Mutating an antibody Fv against ribosomal protein L29

The target was 50S ribosomal protein L29 from Eubacteriales.

Target sequence: MADYHSLSKSELQEKLKEQQDLLEEVTEERMIILGQENLHLSSKLVTKYQDELNEIKENISKIEKLLEIIE

Starting Fv (heavy chain H: and light chain L:, each numbered sequentially): VH: QVQLQQSGPELVRPGVSVKISCKGSGHTFTYRWMHWVRQSHVKSLEWIGVITLKHIDSNYNQRFKGKATMTVDKSSSTAYLELARLTSEDSAIYYCSRGDHKHPTRMSYWGQGTTLTVSS VL: DIMLTQSPLSLPVSLGDQASISCRSSQGLQSNNGNNLLEWYLQKPGQSPKLLIYKASKRESGVPDRFSGSGSGTDFILKISRVEAEDLGVYYCFQYFQSPFTFGGGTKLEIK

Modelled complex:
């Protein structure tokens, strides 16, 4: 787990952008991978993507909260 | 910086198999997509497939099912492309390519290419 | 399979000219996020392809701002505002909307 509490405002802003970009990319990856006609949807694969997306969203929320407190 | 170093050129007879390697450096732990692409004079650029490293899943162009096999050795940060039952039509330059953990779907980094010549 | 049709096949230019290269897809490339899953690559002689534009209109890091991408759905254009010698080579569009992912046939940018 990343420790955001020790980061400066500029470091937090950089990490936020990184997580937002990753959210977009993983969302697209999921749509491409899970949308393939020949893929029999595995509950494992669906769950793996959902867990990853949830983790990224949680990181974004943590960083946004810290940025609000600093200001 | 990410670098992809491919194995050297191959000159082989028809009917054999060959295994091309693609070794990553830099941020190799964060691989998400590793693409394989070939380029021939006749068909130009053809996408062979992609292997996703986070969830360990492979997606092949149907034209290469049974011909190509993609694998990865995470401990050595090396991806492999095995080509079976080679014919002269498989003569091409073979590339690996990938993104990084921030931009996994882009082909931002390319290997130098591996020339395969299948002489009949 | 999604077919990408590029035009022209060859584009002779003088240095300093504006150039436009077209890529037409046999079906729409826009994801549910609104992103067009279309990329542009330049391959110079003897080199691997190099990514220029992703998501139809966004420049990859280190790509000069004289390169711009536009278009949506099925029709995409790459523009070079002032061609320089380092821009010469073959340009390919590429889609990753649907497997198998496919490249266009290429457009050769060359000196008149």
């Amino acid at each position: 787990m990343a420790d955001y509490h020790s980061l400066s405002k500029s470091e937090l802003q950089e990490k936020l952008k990184e997580q937002q970009d990753l959210l977009e990319e993983v969302t697209e990856e999921r749509m491409i991978i899970l949308g393939q006609e020949n893929l029999h949807l595995s509950s494992k694969l669906v769950t793996k993507y959902q867990d990853e997306l949830n983790e990224i969203k949680e990181n974004i929320s943590k960083i946004e909260k810290l940025l609000e407190i600093i200001e | 910086q990410v670098q992809l170093q491919q194995s050297g050129p191959e000159l082989v007879r028809p009917g054999v198999s060959v295994k091309i390697s693609c070794k990553g450096s830099g941020h190799t732990f964060t691989y998400r997509w590793m693409h394989w692409v070939r380029q021939s004079h006749v068909k130009s650029l053809e996408w062979i497939g992609v292997i996703t490293l986070k969830h360990i899943d492979s997606n092949y162009n149907q034209r290469f099912k049974g011909k190509a096999t993609m694998t990865v050795d995470k401990s050595s940060s090396t991806a492999y492309l095995e080509l079976a039952r080679l014919t002269s039509e498989d003569s091409a330059i073979y590339y690996c390519s990938r993104g990084d953990h921030k931009h996994p779907t882009r082909m931002s980094y390319w290997g130098q290419g591996t020339t395969l010549t299948v002489s009949s | 399979d999604i077919m990408l049709t590029q035009s022209p096949l060859s584009l002779p230019v003088s240095l300093g000219d504006q150039a436009s290269i077209s890529c037409r897809s046999s079906q729409g490339l826009q994801s549910n996020n609104g992103n067009n899953l279309l990329e542009w690559y330049l391959q110079k002689p003897g080199q691997s392809p190099k990514l220029l534009i992703y998501k139809a209109s966004k420049r990859e890091s280190g790509v000069p701002d004289r390169f711009s991408g536009s278009g949506s759905g099925t029709d995409f254009i790459l523009k070079i505002s002032r061609v320089e010698a380092e821009d010469l080579g073959v340009y390919y569009c590429f889609q990753y909307f649907q497997s198998p992912f496919t490249f266009g046939g290429g457009t050769k940018l060359e000196i008149k």

All structures and binding outcomes here were computed, and none was measured.

Variant 1. H:H101→I and H:R106→E in CDR-H3 were combined with L:Y96→I in CDR-L3. The starting Fv had no reliable placement on the target, so the old residues had no assignable contacts. The mutations were predicted to be neutral. The placement stayed uncertain, and the start remained the running best.

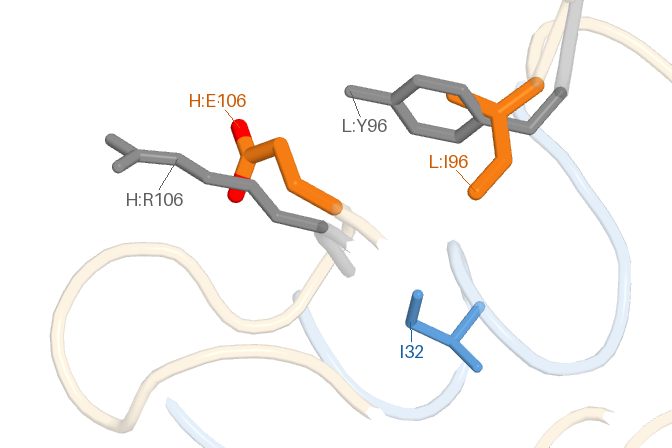
L:Y96→I and H:R106→E near target I32, with the old binder overlaid on the new pose, old side chains gray, new ones orange and target residues blue. Only one of the repeated predictions is pictured each time, with dashes for its possible hydrogen bonds; a bond that most other predictions lack is treated as absent in the text.

Variant 2. H:H55→Y replaced a CDR-H2 histidine that had no known partner. Computed binding was essentially unchanged. The larger aromatic ring alone did not settle the Fv on the target.

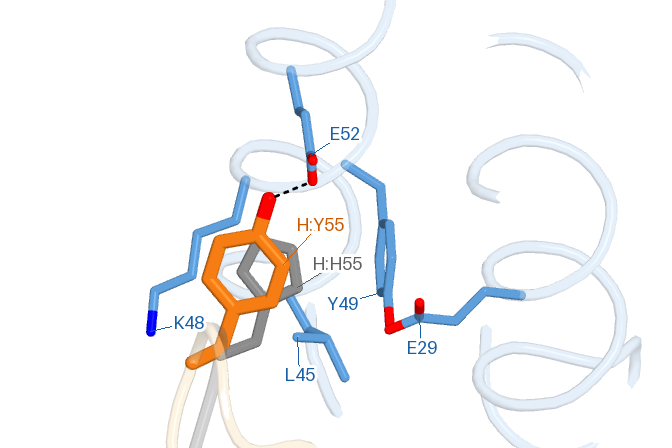
H:H55→Y with target E29, L45, K48, Y49 and E52.

Variant 3. H:H55→M came with L:N32→F and L:N33→Y in CDR-L1, again at positions without established contacts. This variant ranked level with the start. The added hydrophobic surface produced no dependable binding mode.

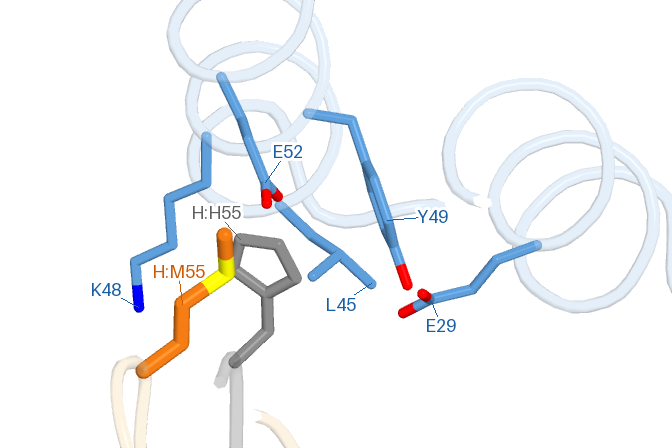
H:H55→M with target E29, L45, K48, Y49 and E52.

Variant 4. H:R106→S removed a positive charge, with no identified partner, from CDR-H3. The modelled interaction was no stronger or weaker. The pose remained unresolved, and the start was kept.

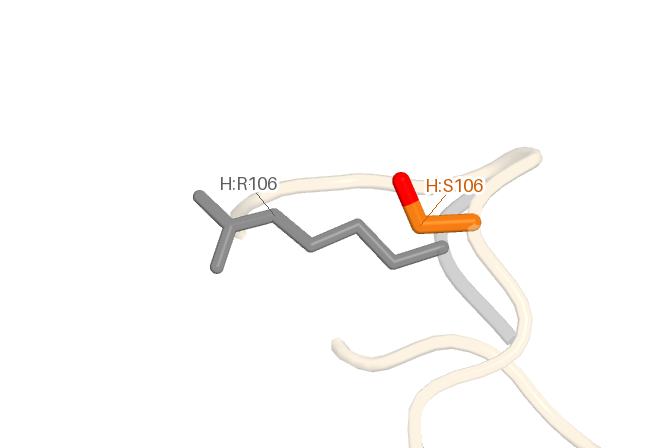
H:R106→S, with the old binder overlaid on the new pose and no target residue near enough to draw.

Variant 5. H:H55→Y and H:S58→T in CDR-H2 were joined by H:T105→N in CDR-H3; none of the old residues had defined contacts. Computed binding went up, and this became the running best. H:Y55 lay against target L45, K48 and Y49 and hydrogen-bonded to E52. H:N105 hydrogen-bonded to the backbone of target E25, while H:T58 made no consistent contact. Anchoring two loops at once may have fixed the pose. The tyrosine had been insufficient alone, and the other two mutations were never tested separately.

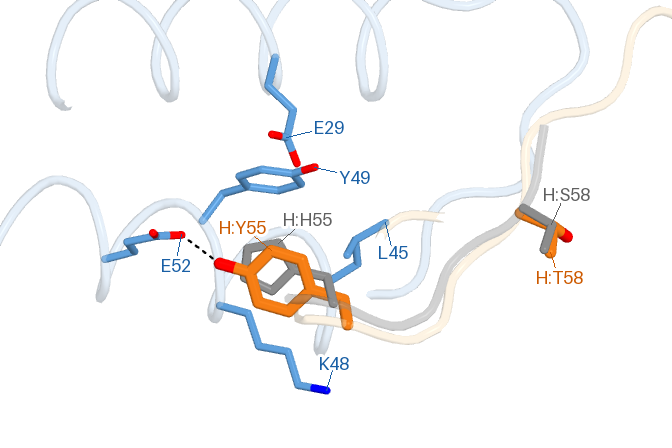
H:H55→Y and H:S58→T with target E29, L45, K48, Y49 and E52.

Variant 6. H:D57→A shortened a CDR-H2 aspartate that only grazed target L45. The modelled interaction got much stronger, and the mutation was carried forward. H:A57 rested on target I33, H:T52 gained contacts with E29 and I33, and H:W33 hydrogen-bonded to E29. A carboxylate is costly to bury beside hydrophobic residues, so removing it probably let the heavy chain seat better. The gain came despite the loss of L:N35's hydrogen bond to target E28 and L:K55's salt bridges to E25 and E28.

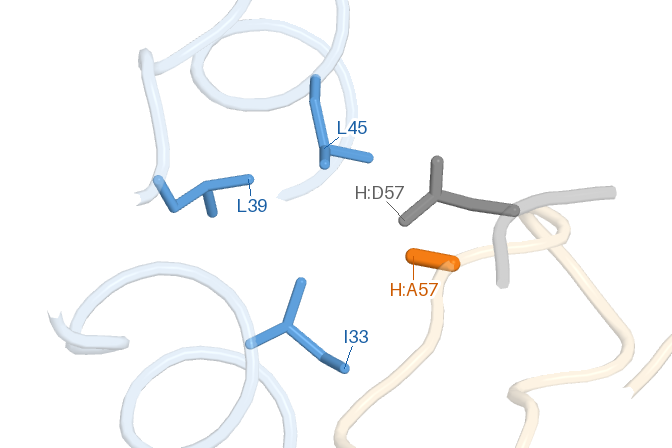
H:D57→A with target I33, L39 and L45.

Variant 7. The mutations were H:T52→S, H:K102→E and H:H103→E. H:T52 had touched target E29 and I33, H:K102 had formed a salt bridge with E14, and H:H103 had contacted D21 and hydrogen-bonded to E25. The variant ranked lower than the running best. In a shifted pose, H:S52 kept I33 and hydrogen-bonded to E29, but H:E102 only brushed target K17 and E24, and H:E103 sat near the like-charged E24. Repulsion from this acidic helix was a plausible cause, although the serine could have contributed.

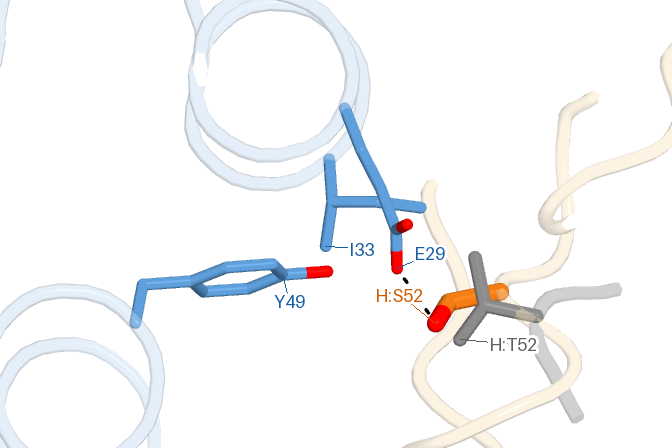
H:T52→S with target E29, I33 and Y49.

Variant 8. H:R32→G and H:W33→V in CDR-H1 accompanied H:Y55→F. H:R32 had touched target V26 and paired with E29 and E52, and H:W33 had hydrogen-bonded to E29. H:Y55 had covered target L45, K48 and Y49, with hydrogen bonds to E52 and the K48 backbone. The set was predicted to be neutral and was not adopted. H:G32 scarcely reached E29, H:V33 still touched it, and H:F55 kept the ring contacts without the hydrogen bonds. The pose moved, bringing H:V50, H:A57 and H:N59 against target I32, L45 and I33, respectively. This new packing may have offset the lost polar bonds.

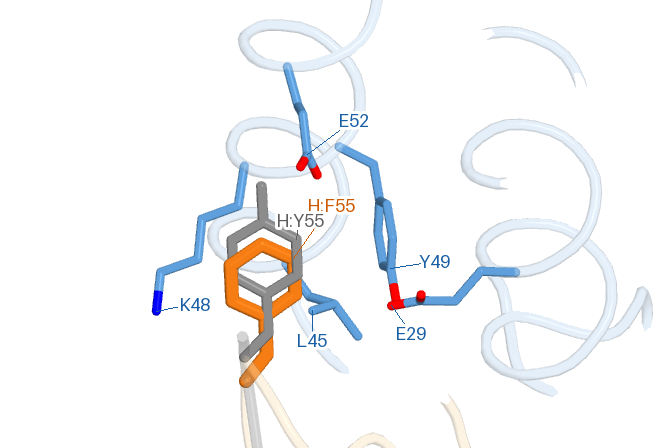
H:Y55→F with target E29, L45, K48, Y49 and E52.

Variant 9. H:W33→I, H:K54→Y and H:Y55→S replaced the tryptophan bonded to target E29, a lysine salt-bridged to E52, and the ring on L45, K48 and Y49. Computed binding went down. The Fv shifted, with H:I33 meeting target E29, I32 and I33 and H:Y54 meeting K48, while H:S55 made only glancing contact with L45 and K48. Since variant 8 had tolerated losing the tryptophan, the missing ring or lysine charge seemed the likelier cause.

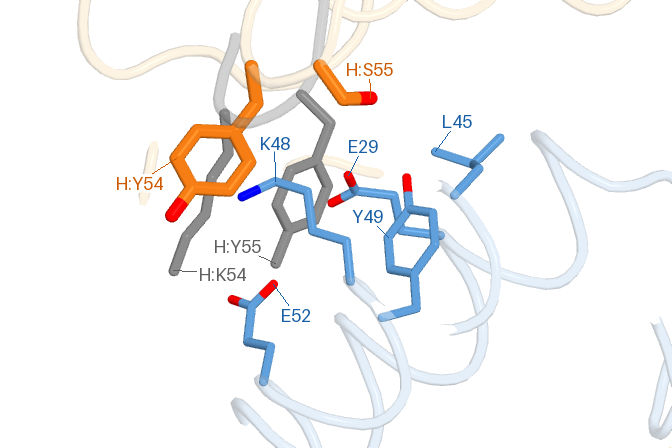
H:Y55→S and H:K54→Y with target E29, L45, K48, Y49 and E52.

Variant 10. H:P104→R replaced a CDR-H3 proline that leaned on target E25. The mutation was predicted to be beneficial and joined the running best. H:R104 lay along target L22 and E25, binding E25 through both a salt bridge and a backbone hydrogen bond. H:W33 gained contacts with target E28 and I32, and H:N105 hydrogen-bonded to E28, while H:K102 and H:H103 lost their bonds to E14 and E25. Arginine probably suited this spot by offering a long aliphatic stem to the leucine and a positive tip to the glutamate.

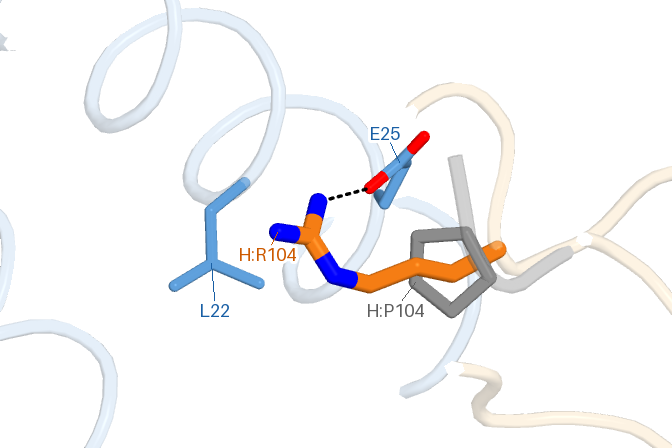
H:P104→R with target L22 and E25.

Variant 11. H:N59→L changed a CDR-H2 asparagine that hydrogen-bonded to the backbone of target I32 and touched Q36. The modelled interaction got weaker. Leucine kept the Q36 contact but could not supply the hydrogen bond, and H:W33, H:A57 and H:N105 each lost a contact. The amide apparently helped hold the interface in register.

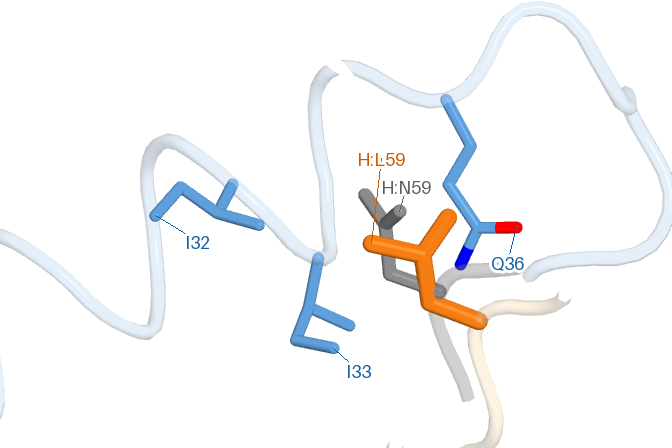
H:N59→L with target I32, I33 and Q36.

Variant 12. L:S99→P altered a CDR-L3 serine with no persistent target contact. The ranking hardly moved, so the running best stood. L:P99 reached target I32 as L:F101 lost it, suggesting that one hydrophobic contact had simply replaced another.

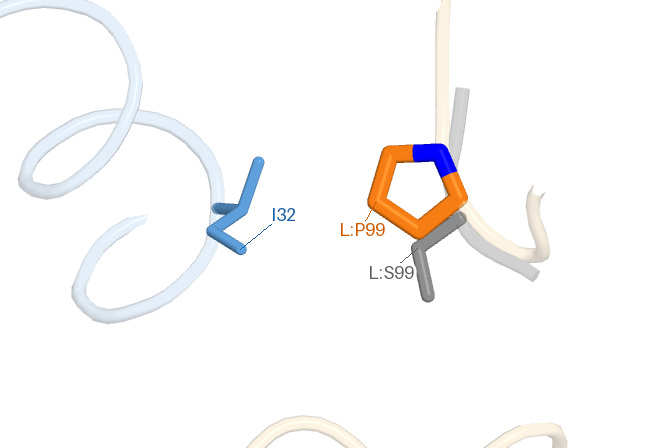
L:S99→P with target I32.

Variant 13. H:Y55→H restored the original histidine where tyrosine covered target L45, K48 and Y49 and bonded to E52 and the K48 backbone. Computed binding held steady, and tyrosine was retained. Histidine preserved the three packing contacts and the E52 hydrogen bond, though the K48 backbone bond, H:K54's salt bridge to target E52 and L:N35's bond to E24 disappeared. In this established interface, either ring appeared to suffice.

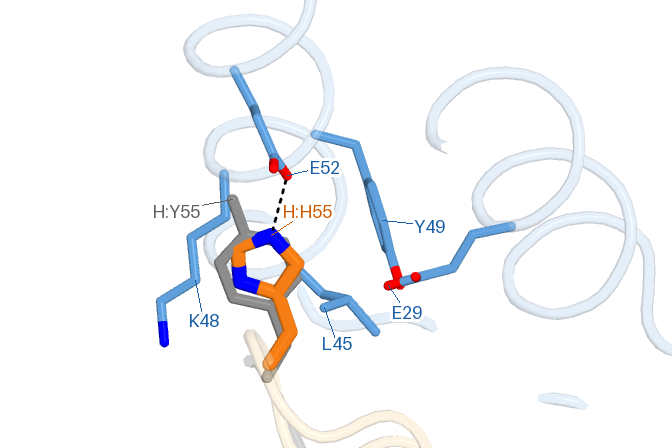
H:Y55→H with target E29, L45, K48, Y49 and E52.

Variant 14. H:H103→Y enlarged a CDR-H3 residue that by now only skimmed target E25. This variant ranked lower. Tyrosine made the same marginal contact, and H:W33 lost its contact with target E28. These small differences did not clearly explain the result.

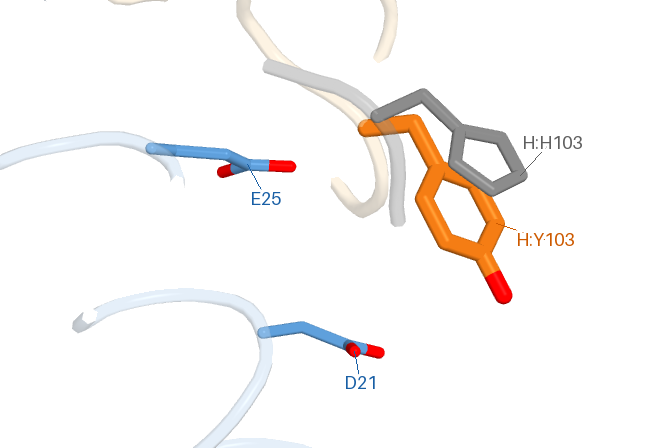
H:H103→Y with target D21 and E25.

Variant 15. H:R32→N, H:K54→E and L:N35→K were made together. H:R32 had formed salt bridges with target E29 and E52, H:K54 had paired with E52, and L:N35 had hydrogen-bonded to E24. Computed binding fell sharply. Neither H:N32 nor H:E54 held a stable contact, and L:K35 merely lay against E24. H:R104 picked up target E29 but left L22. Removing two positive charges and adding a negative one near the target's glutamates probably accounted for much of the loss.

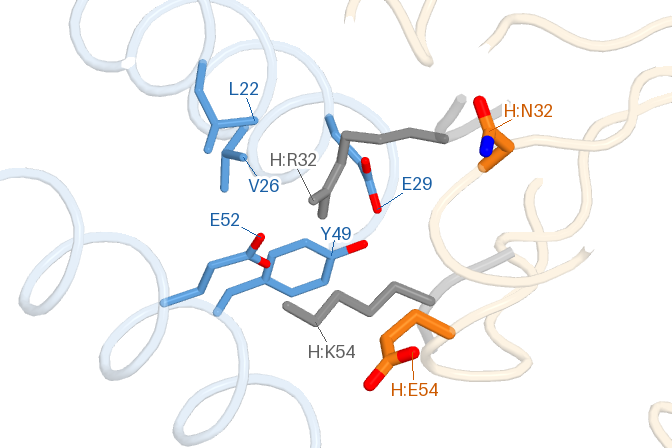
H:R32→N and H:K54→E with target L22, V26, E29, Y49 and E52.

Variant 16. H:R32→E alone reversed the charge that bridged target E29 and E52. It was predicted to be strongly deleterious. H:E32 found no lasting partner, and H:R104 abandoned target E25 to pair with E29 and E52. Glycine had been tolerated here amid the other mutations of variant 8, so the damage may have reflected repulsion and the diversion of H:R104 as well as the lost salt bridges.

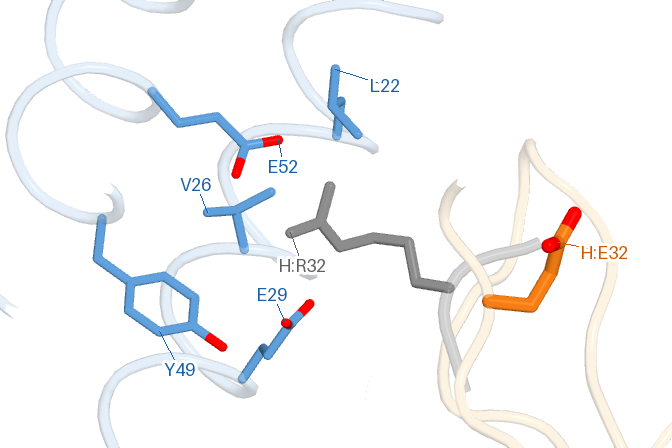
H:R32→E with target L22, V26, E29, Y49 and E52.

Variant 17. H:T52→S, H:R104→K and L:F101→N replaced the threonine on target E29 and I33, the arginine on L22 and E25, and a CDR-L3 phenylalanine on I32. The modelled interaction became far weaker. H:S52 hydrogen-bonded to E29 and kept I33, but H:K104 and L:N101 only grazed E25 and I32, respectively. H:W33 and H:T58 also lost hydrogen bonds to target E29 and Q36. Lysine did not reproduce arginine's contacts here despite its charge, although the drop could not be assigned to any one mutation.

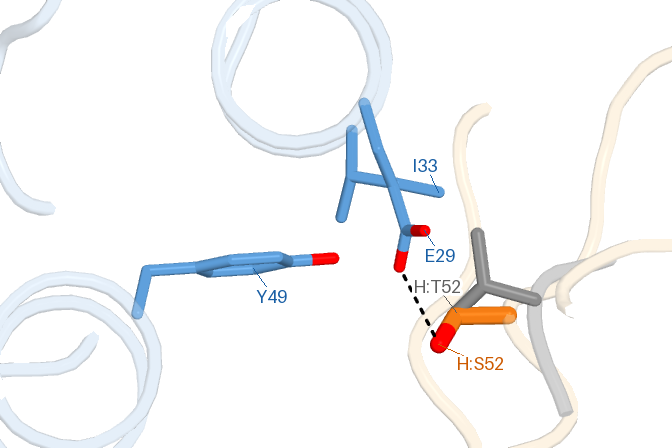
H:T52→S with target E29, I33 and Y49.

The best design overall was variant 10, which carried H:H55→Y, H:D57→A, H:S58→T, H:P104→R and H:T105→N. It ranked far above the start and had a confidently predicted interface.

Final sequence: VH: QVQLQQSGPELVRPGVSVKISCKGSGHTFTYRWMHWVRQSHVKSLEWIGVITLKYIATNYNQRFKGKATMTVDKSSSTAYLELARLTSEDSAIYYCSRGDHKHRNRMSYWGQGTTLTVSS VL: DIMLTQSPLSLPVSLGDQASISCRSSQGLQSNNGNNLLEWYLQKPGQSPKLLIYKASKRESGVPDRFSGSGSGTDFILKISRVEAEDLGVYYCFQYFQSPFTFGGGTKLEIK

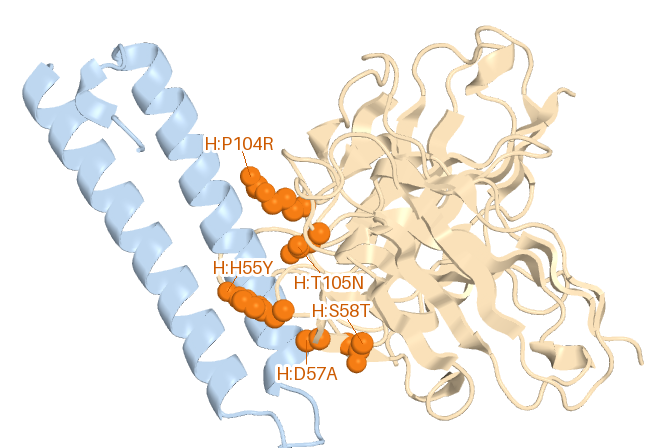
The final complex, with the target pale blue, the binder pale orange and side chains that differ from the start as orange spheres.

The predictions favored a binder that met this target's glutamates with positive charges and hydrogen-bond donors. H:R104 engaged target E25 and L22, H:R32 bridged E29 and E52, and H:K54 added a second salt bridge to E52. H:W33 and H:N105 bonded to target E29 and E28, while L:N35 and L:K55 met E24.

The target's hydrophobic patches were best served by a small, uncharged residue at H:57 against I33, beside H:T52, and by a ring at H:55 over L45, K48 and Y49. H:W33 and L:F101 covered target I32, and the amide of H:N59 bonded to its backbone.

The predictions argued most clearly against acidic residues at H:32 and H:57, and also against leucine at H:59 and tyrosine at H:103. Glutamate at H:54, H:102 or H:103, serine at H:52 or H:55, and lysine at H:104 were also suspect, though each was tested only alongside other mutations.